The target is a BLUF domain-containing protein from Rhodospirillales bacterium TMPK1, possibly just one domain of it.

Target sequence: MCGRMLLSRLLYVSAAARAYDEDDLIALLRQSRQRNLEDNITGLLLYGNERFVQTIEGPPGAVDALRARLRRDTRHHSYRELFLQEAKTRAYKDWSMAFRHVMPEEMLGFTPLGELLQAADRGAATDLPNAAAIFDGFVRDRDARHGAVDSL

The starting design is a helical minibinder of 86 residues: LIERLSPELRRKMEEALDNDRVRSYVRRFRKAKDLGDPELARSFADDAMYGMSPYFSDEELKELQSEFSVVEIAAIAAELLAEQEQ

Predicted starting complex, target first:
């Protein structure tokens, strides 16, 4: 398709360096959103129980620069990439950084995501080609359960 | 906005606001609105709706969502929370 942008899609997990209070979390999200807007990056961040699980998508150069920043960022540790591949379309095109506060039982209750995260914690995850789809499935399942529909 | 909410839906929303997690989501929504950050407000509104949804039947959820957007629902909850904090 003429004019289609080349995209890179990242999914990573990390542990927050400390418990974030409400104001710290809001500041983190606003900073991330501003940078993402400038860099044409979209995505969604899950946070809960001092764990970050995030997907991002955008131009490959911008995604690579963000990966380098994430590896240096002392606001988290145990950074592990679960998925990094070319993408044809954006899953979160309307979001510079969508956010969901997610309790551990919610993630573990969605079996494919729980298995993905447990494998990552053991360091055993070697090739996770469907990890992005698992993440997206969890978000869709969670959003569908509260019945929110913006259209008639 | 509160006046457009039926008494039954209002009562259930007030019940939901007794939950600490629900109150936290609604306060985050208020802060994002006060900061003029509509994208962040939408994210927190989604969390607020998720936290409140167990207090409603499926039909009550359809009614609520037929009358209001998720952002409007979070705004109604924020108004009710502000009344409780007065």
């Amino acid at each position: 398709m003429c004019g289609r942008m080349l995209l890179s899609r990242l999914l990573y997990v990390s542990a927050a360096a400390r418990a974030y209070d409400e104001d710290d979390l809001i500041a983190l999200l606003r900073q991330s959103r501003q940078r993402n807007l400038e860099d044409n990056i979209t995505g969604l961040l899950l946070y809960g129980n001092e764990r970050f699980v995030q997907t991002i998508e955008g131009p490959p150069g911008a995604v690579d620069a963000l990966r380098a920043r994430l590896r240096r960022d002392t606001r988290h540790h145990s950074y592990r990439e679960l998925f990094l591949q070319e993408a044809k379309t954006r899953a979160y095109k309307d979001w510079s950084m969508a956010f969901r506060h997610v309790m551990p039982e919610e993630m573990l209750g969605f079996t494919p995501l729980g298995e993905l995260l447990q494998a990552a914690d053991r360091g055993a995850a070697t090739d996770l080609p469907n990890a992005a789809a698992i993440f997206d499935g969890f978000v869709r399942d969670r959003d569908a359960r509260h019945g929110a529909v913006d259209s008639l | 906005l509160i006046e457009r909410l039926s008494p039954e839906l209002r009562r259930k929303m007030e019940e939901a606001l007794d939950n600490d997690r629900v109150r936290s989501y609604v306060r985050r929504f208020r802060k994002a609105k006060d900061l003029g950050d509509p994208e962040l407000a939408r994210s927190f509104a989604d969390d607020a709706m998720y936290g409140m949804s167990p207090y409603f039947s499926d039909e009550e959820l359809k009614e609520l969502q037929s009358e209001f957007s998720v952002v409007e629902i979070a705004a109604i909850a924020a108004e009710l929370l502000a009344e409780q904090e007065q």

The target site includes a helix bearing acidic E22 and D23, hydrophobic I26 and L29, and basic R30 and R33. It also takes in the stretch from D94 to E106, which contains a strand, and a segment near the C-terminus around H146. All structures and binding outcomes here are computational estimates, not measurements.

## Mutant 1: R28F, K31R

R28F and K31R, both in binder helix 2, are predicted to be tolerated but bring no gain. One trades charge for an aromatic ring, while the other preserves charge. Neither the start nor this mutant docks convincingly, so there are no contacts to compare, and the start is retained.

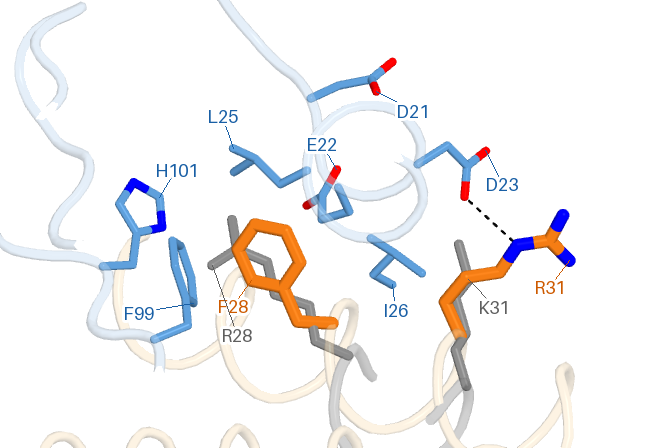
R28F and K31R are shown with old side chains in gray, new ones in orange and target residues, including E22, D23 and I26, in blue. Each close-up shows one of several predicted models, with close polar atoms joined by dashes; a bond that most other predictions lack is treated as absent in the text.

## Mutant 2: Q65M

Q65M, in helix 4, is expected to make little difference. Replacing a polar amide with a hydrophobic thioether leaves the binder's placement uncertain, and the substitution is dropped.

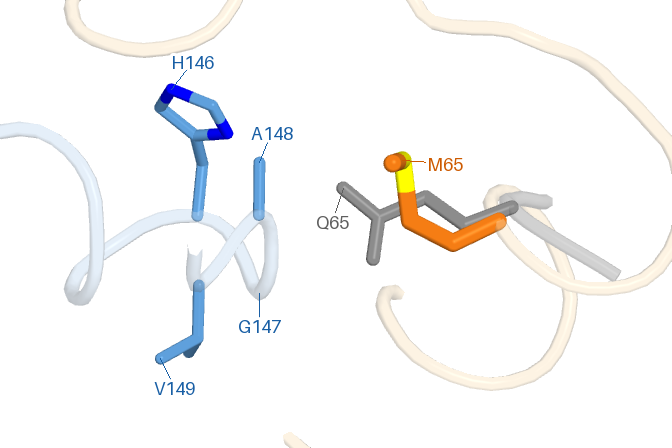
Q65M is shown with target H146, G147 and A148.

## Mutant 3: Q65H, A74G

The pair Q65H and A74G outperforms the start in silico. The binder now has a defined pose, in which its H65 hydrogen-bonds to the backbone of target H146 and rests against G147 and A148. Binder G74, in helix 5, makes no lasting contact. Histidine's polar ring plausibly suits the exposed backbone, but neither substitution is tested alone. Both carry forward.

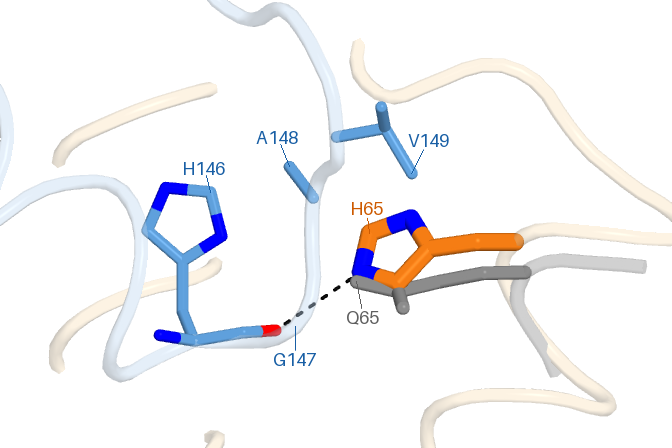
Q65H appears beside target H146 through V149.

## Mutant 4: K31R, R42H

Combining K31R with R42H is expected to hurt. In the best design so far, K31 forms a salt bridge with target D23 and touches I26, while binder R42, in helix 3, leans on target W95. The mutant loses its reliable placement, obscuring which change is responsible, and is discarded.

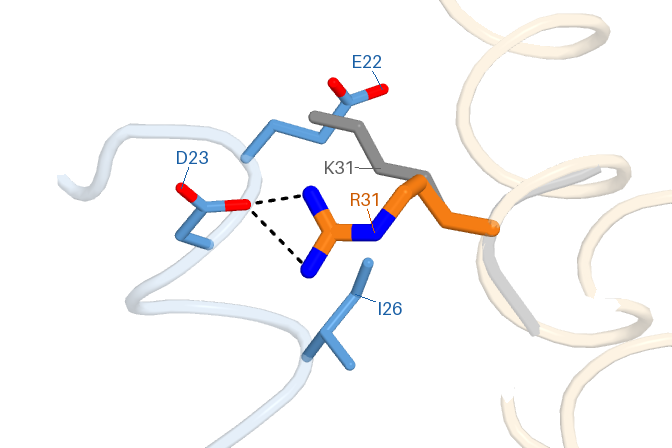
K31R is drawn with target E22, D23 and I26.

## Mutant 5: D46H

D46H, in helix 3, is predicted to be strongly advantageous. The aspartate forms a salt bridge with target R100. Histidine gives that up but stays against R100, reaches target S151 and hydrogen-bonds to H146. Elsewhere, binder V70 gains contact with target D150, and binder L40 leaves target I26. Linking the strand to the C-terminal segment seems worth more than the charge pair. D46H is kept.

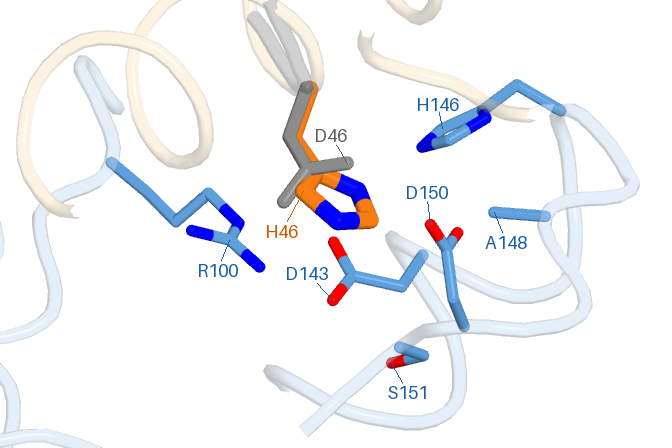
D46H is shown among target R100, H146 and S151.

## Mutant 6: E39D, Y50F

With E39D and Y50F in helix 3, the design underperforms badly in silico. Binder E39 hydrogen-bonds to the backbone of target S96 and M97. Aspartate, one carbon shorter, loses these bonds and the contact with target W95, though it forms a salt bridge with R33. Binder F50 keeps tyrosine's packing but lacks the hydroxyl that bonds to target E106. Either loss could matter, and neither substitution is kept.

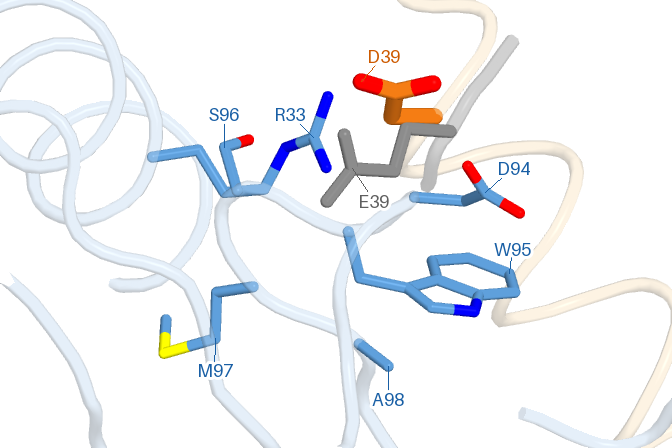
E39D appears with target R33, W95, S96 and M97.

## Mutant 7: K31R, H65L

K31R plus H65L is predicted to be highly damaging. Binder K31 now pairs with both E22 and D23 of the target, whereas arginine pairs only with D23. Leucine cannot reproduce histidine's bond to the backbone of target H146 and touches only G147. Lost polar contacts at both positions may explain the result, and the mutant is set aside.

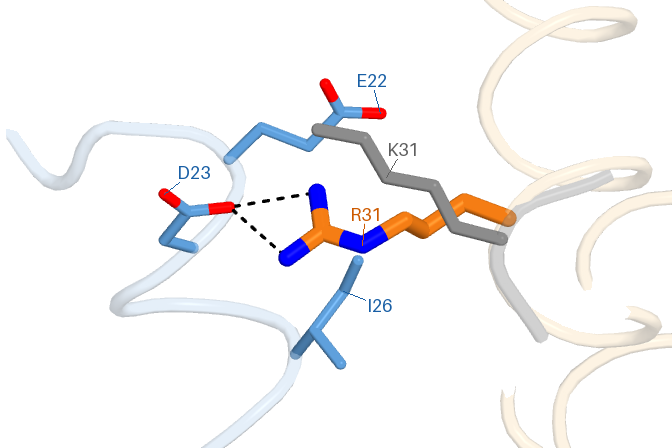
K31R is shown beside target E22, D23 and I26.

## Mutant 8: R28A, Y50F, H65F

Together, R28A, Y50F and H65F are expected to hurt considerably and are not retained. Alanine loses the salt bridge to target E22, although its backbone bonds to that residue. The two phenylalanines still pack against the target but forfeit the hydrogen bonds to its E106 and H146. Packing alone apparently cannot replace this set of polar interactions.

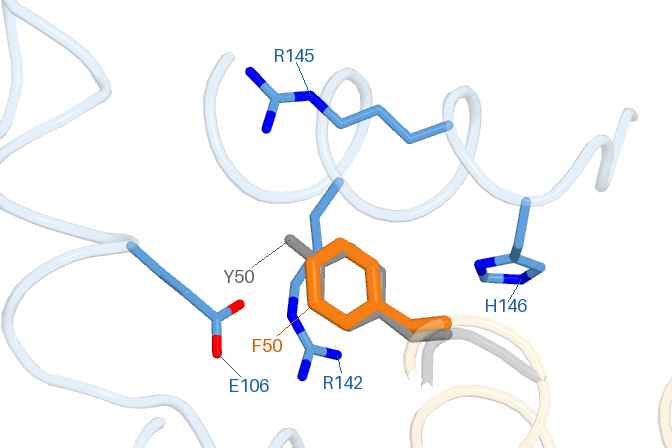
Y50F is drawn with target E106, R142, R145 and H146.

## Mutant 9: R42Y

On its own, R42Y underperforms sharply in silico. Tyrosine still meets target W95 and D150 but loses arginine's hydrogen bond to the D150 backbone. Binder R28 also loses its salt bridge with target E22. Arginine's charge or flexibility may suit this spot better than a rigid ring, and R42 stays.

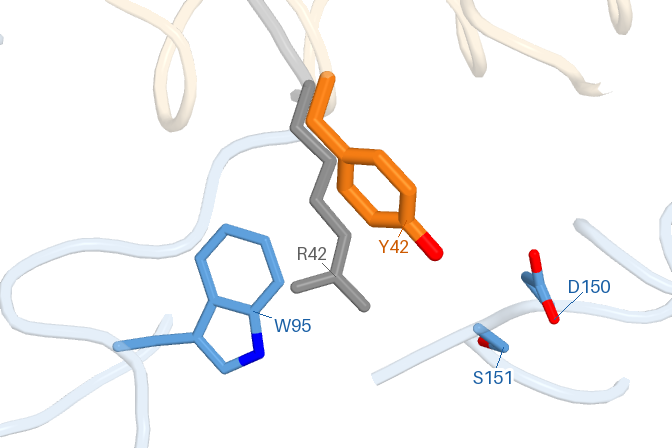
R42Y appears with target W95, D150 and S151.

## Mutant 10: L35V, S43H, S69R

The trio L35V, S43H and S69R is predicted to be very damaging and is dropped. Binder V35 preserves contact with target R30, and loop position 69 still only grazes target D150. In helix 3, the small S43 bonds to the backbone of target F99, whereas histidine bonds to R100 and touches more neighbors. Its bulk may displace the binder, since helix 2 contacts also rearrange, but the cause is not isolated.

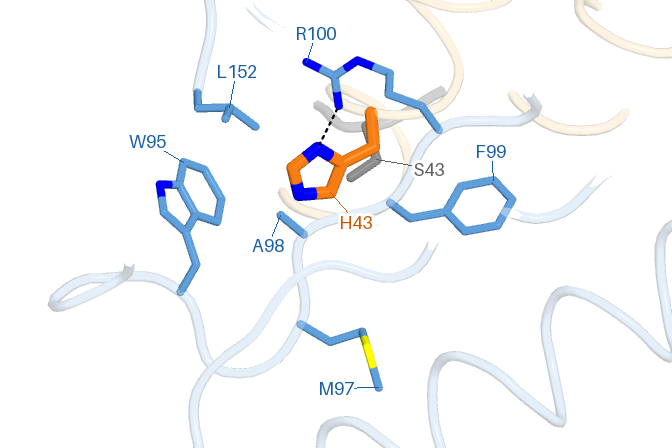
S43H is shown with target W95, A98, F99 and R100.

## Mutant 11: E39D, Y50F, L61V

E39D, Y50F and L61V are jointly expected to hurt a great deal. The hydrogen bonds to target S96, M97 and E106 vanish again. In helix 4, the shorter valine only brushes target H146, where leucine sits snugly. It does not rescue the other two substitutions, and none is kept.

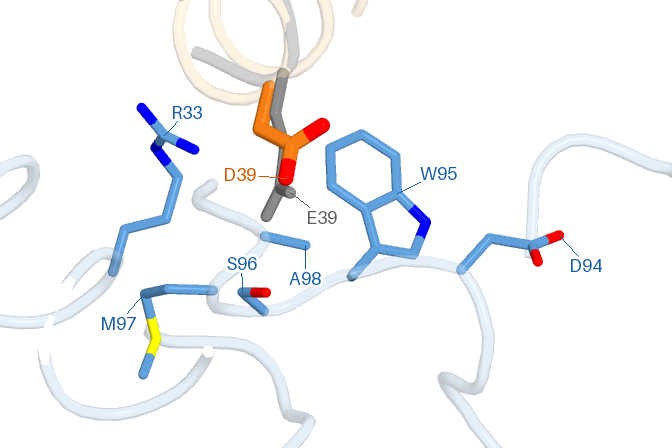
E39D is drawn beside target R33 and D94 through A98.

## Mutant 12: D37S, E39I, L40V

Introducing D37S, E39I and L40V is predicted to be severely damaging. Before the change, binder loop residue D37 forms salt bridges with target R30 and R33, binder E39 grips the target backbone, and binder L40 lies against target L29 and R30. Afterward no dependable pose emerges, perhaps because two acids facing a basic patch are gone. The mutant is discarded.

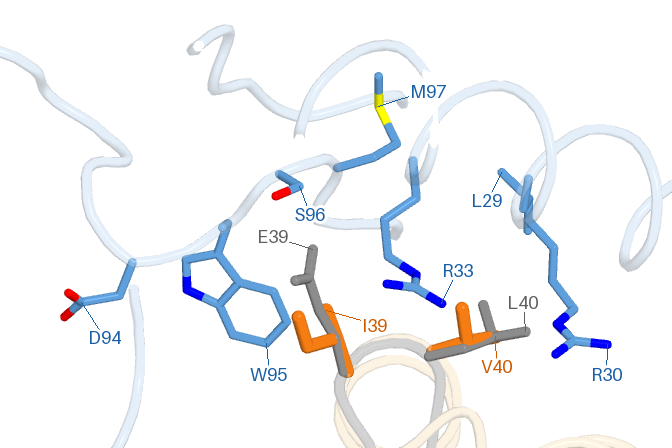
E39I and L40V are laid onto the earlier design's pose, with target L29, R30, R33 and S96.

## Mutant 13: Y25N, L35W, H46Q

The mutant carrying Y25N, L35W and H46Q greatly underperforms in silico and is abandoned. It removes a ring that packs and hydrogen-bonds with target H101, adds bulk beside target R30, and replaces the histidine spanning target R100, H146 and S151. Its docking is uncertain, so contacts cannot apportion the blame.

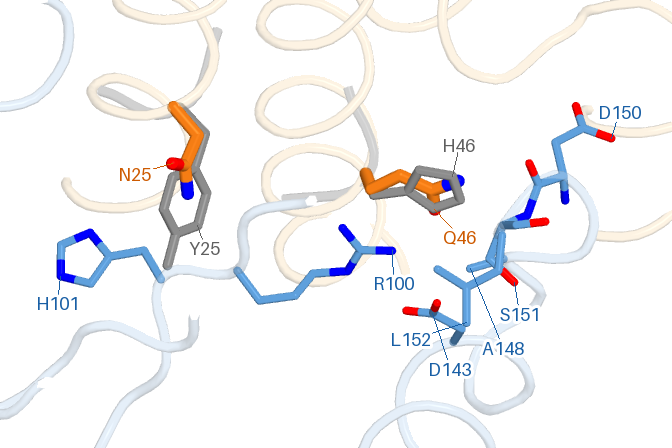
H46Q and Y25N appear with target R100, H101 and S151.

## Mutant 14: Y25F, A32T, D34R

Y25F, A32T and D34R, all in helix 2, are expected to help. Binder F25 stays against target H101 without tyrosine's hydrogen bond, and binder R28 now bonds to that histidine. Threonine, larger than alanine, reaches target I26, while binder position 34 has no persistent contact before or after. The new interactions may outweigh some packing lost elsewhere, though individual contributions are unknown. All three join the best design so far.

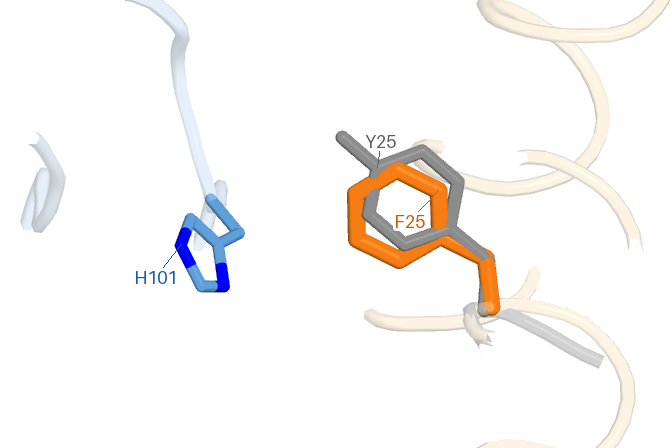
Y25F is shown beside target H101.

## Mutant 15: R42Y

In this new background, R42Y is again predicted to be highly damaging, and the binder no longer settles into a clear position. Here arginine only packs against target W95, so the hydrogen bond lost in mutant 9 cannot explain both outcomes. Charge or shape is a likelier common cause, and R42 remains.

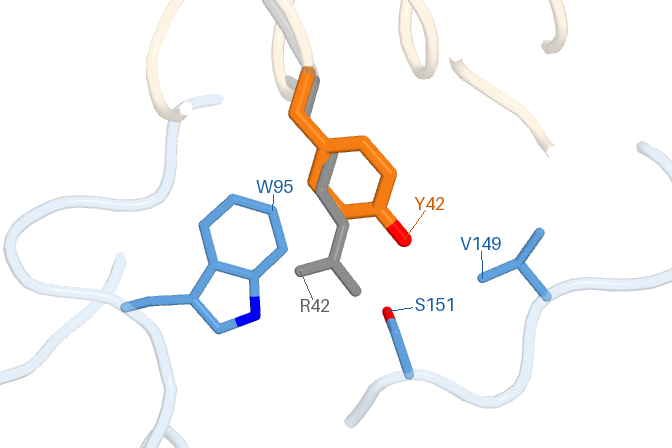
R42Y is drawn with target W95, V149 and S151.

## Mutant 16: F44Y, G51Q

F44Y and G51Q, in helix 3, are predicted to be advantageous and are kept. Tyrosine preserves phenylalanine's packing with target I26 and F99. Glutamine just grazes target M103, where glycine has no stable contact, and may also steady the helix. These local changes explain little, but binder R21 gains a salt bridge to target E105, while binder F25 and L40 reach target M103 and F99, respectively.

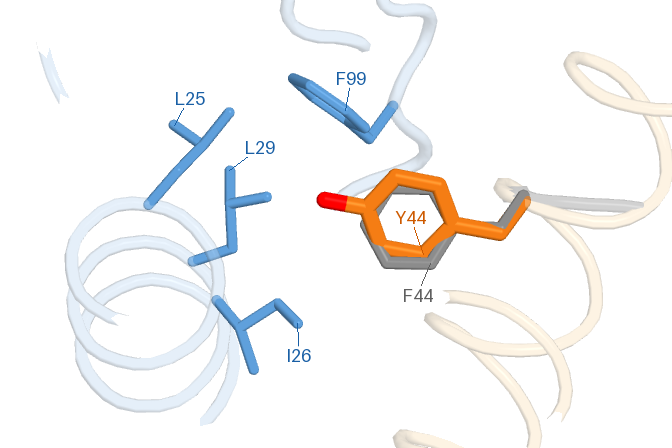
F44Y appears among target L25, I26, L29 and F99.

## What this target wants

Mutant 16 is the best design overall and far outperforms the start in silico. It carries Y25F, A32T, D34R, F44Y, D46H, G51Q, Q65H and A74G.

Final sequence: LIERLSPELRRKMEEALDNDRVRSFVRRFRKTKRLGDPELARSYAHDAMYQMSPYFSDEELKELHSEFSVVEIGAIAAELLAEQEQ

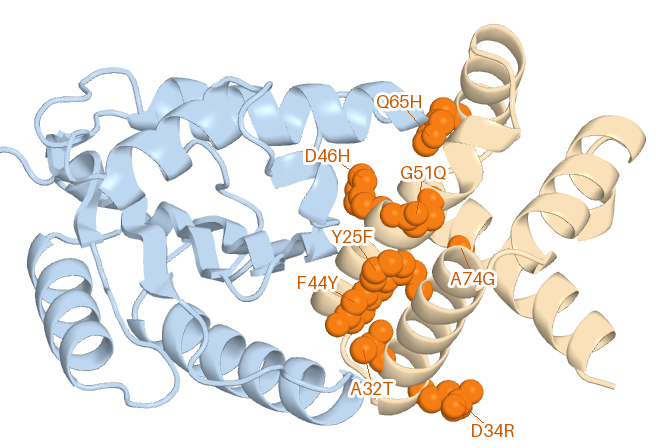
The final complex is shown with the target in pale blue, the binder in pale orange and side chains that differ from the start as orange spheres.

The predictions favor a binder whose helix 3 combines hydrophobic packing with well-placed polar groups. Binder L40 and Y44 cover target I26 and F99, while a long glutamate at 39 and a small serine at 43 bond to target backbone. The clearest preferences, from single substitutions, are histidine over aspartate at binder position 46 and arginine over tyrosine at 42.

Other preferences are inferred from grouped substitutions. They include a tyrosine hydroxyl at binder position 50 for target E106, binder L61 and H65 against target H146, and an aromatic ring at binder position 25 against target H101. Complementary charges complete the modelled interface, with binder R21, R28 and K31 facing target E105, E22 and D23, and binder D37 facing target R30 and R33.

The predictions disfavor combinations that shorten or remove the binder's acids at 37 and 39, enlarge position 43, or strip hydrogen-bonding groups from 50 and 65. Even substitutions that look conservative can remove the very atoms that reach this target.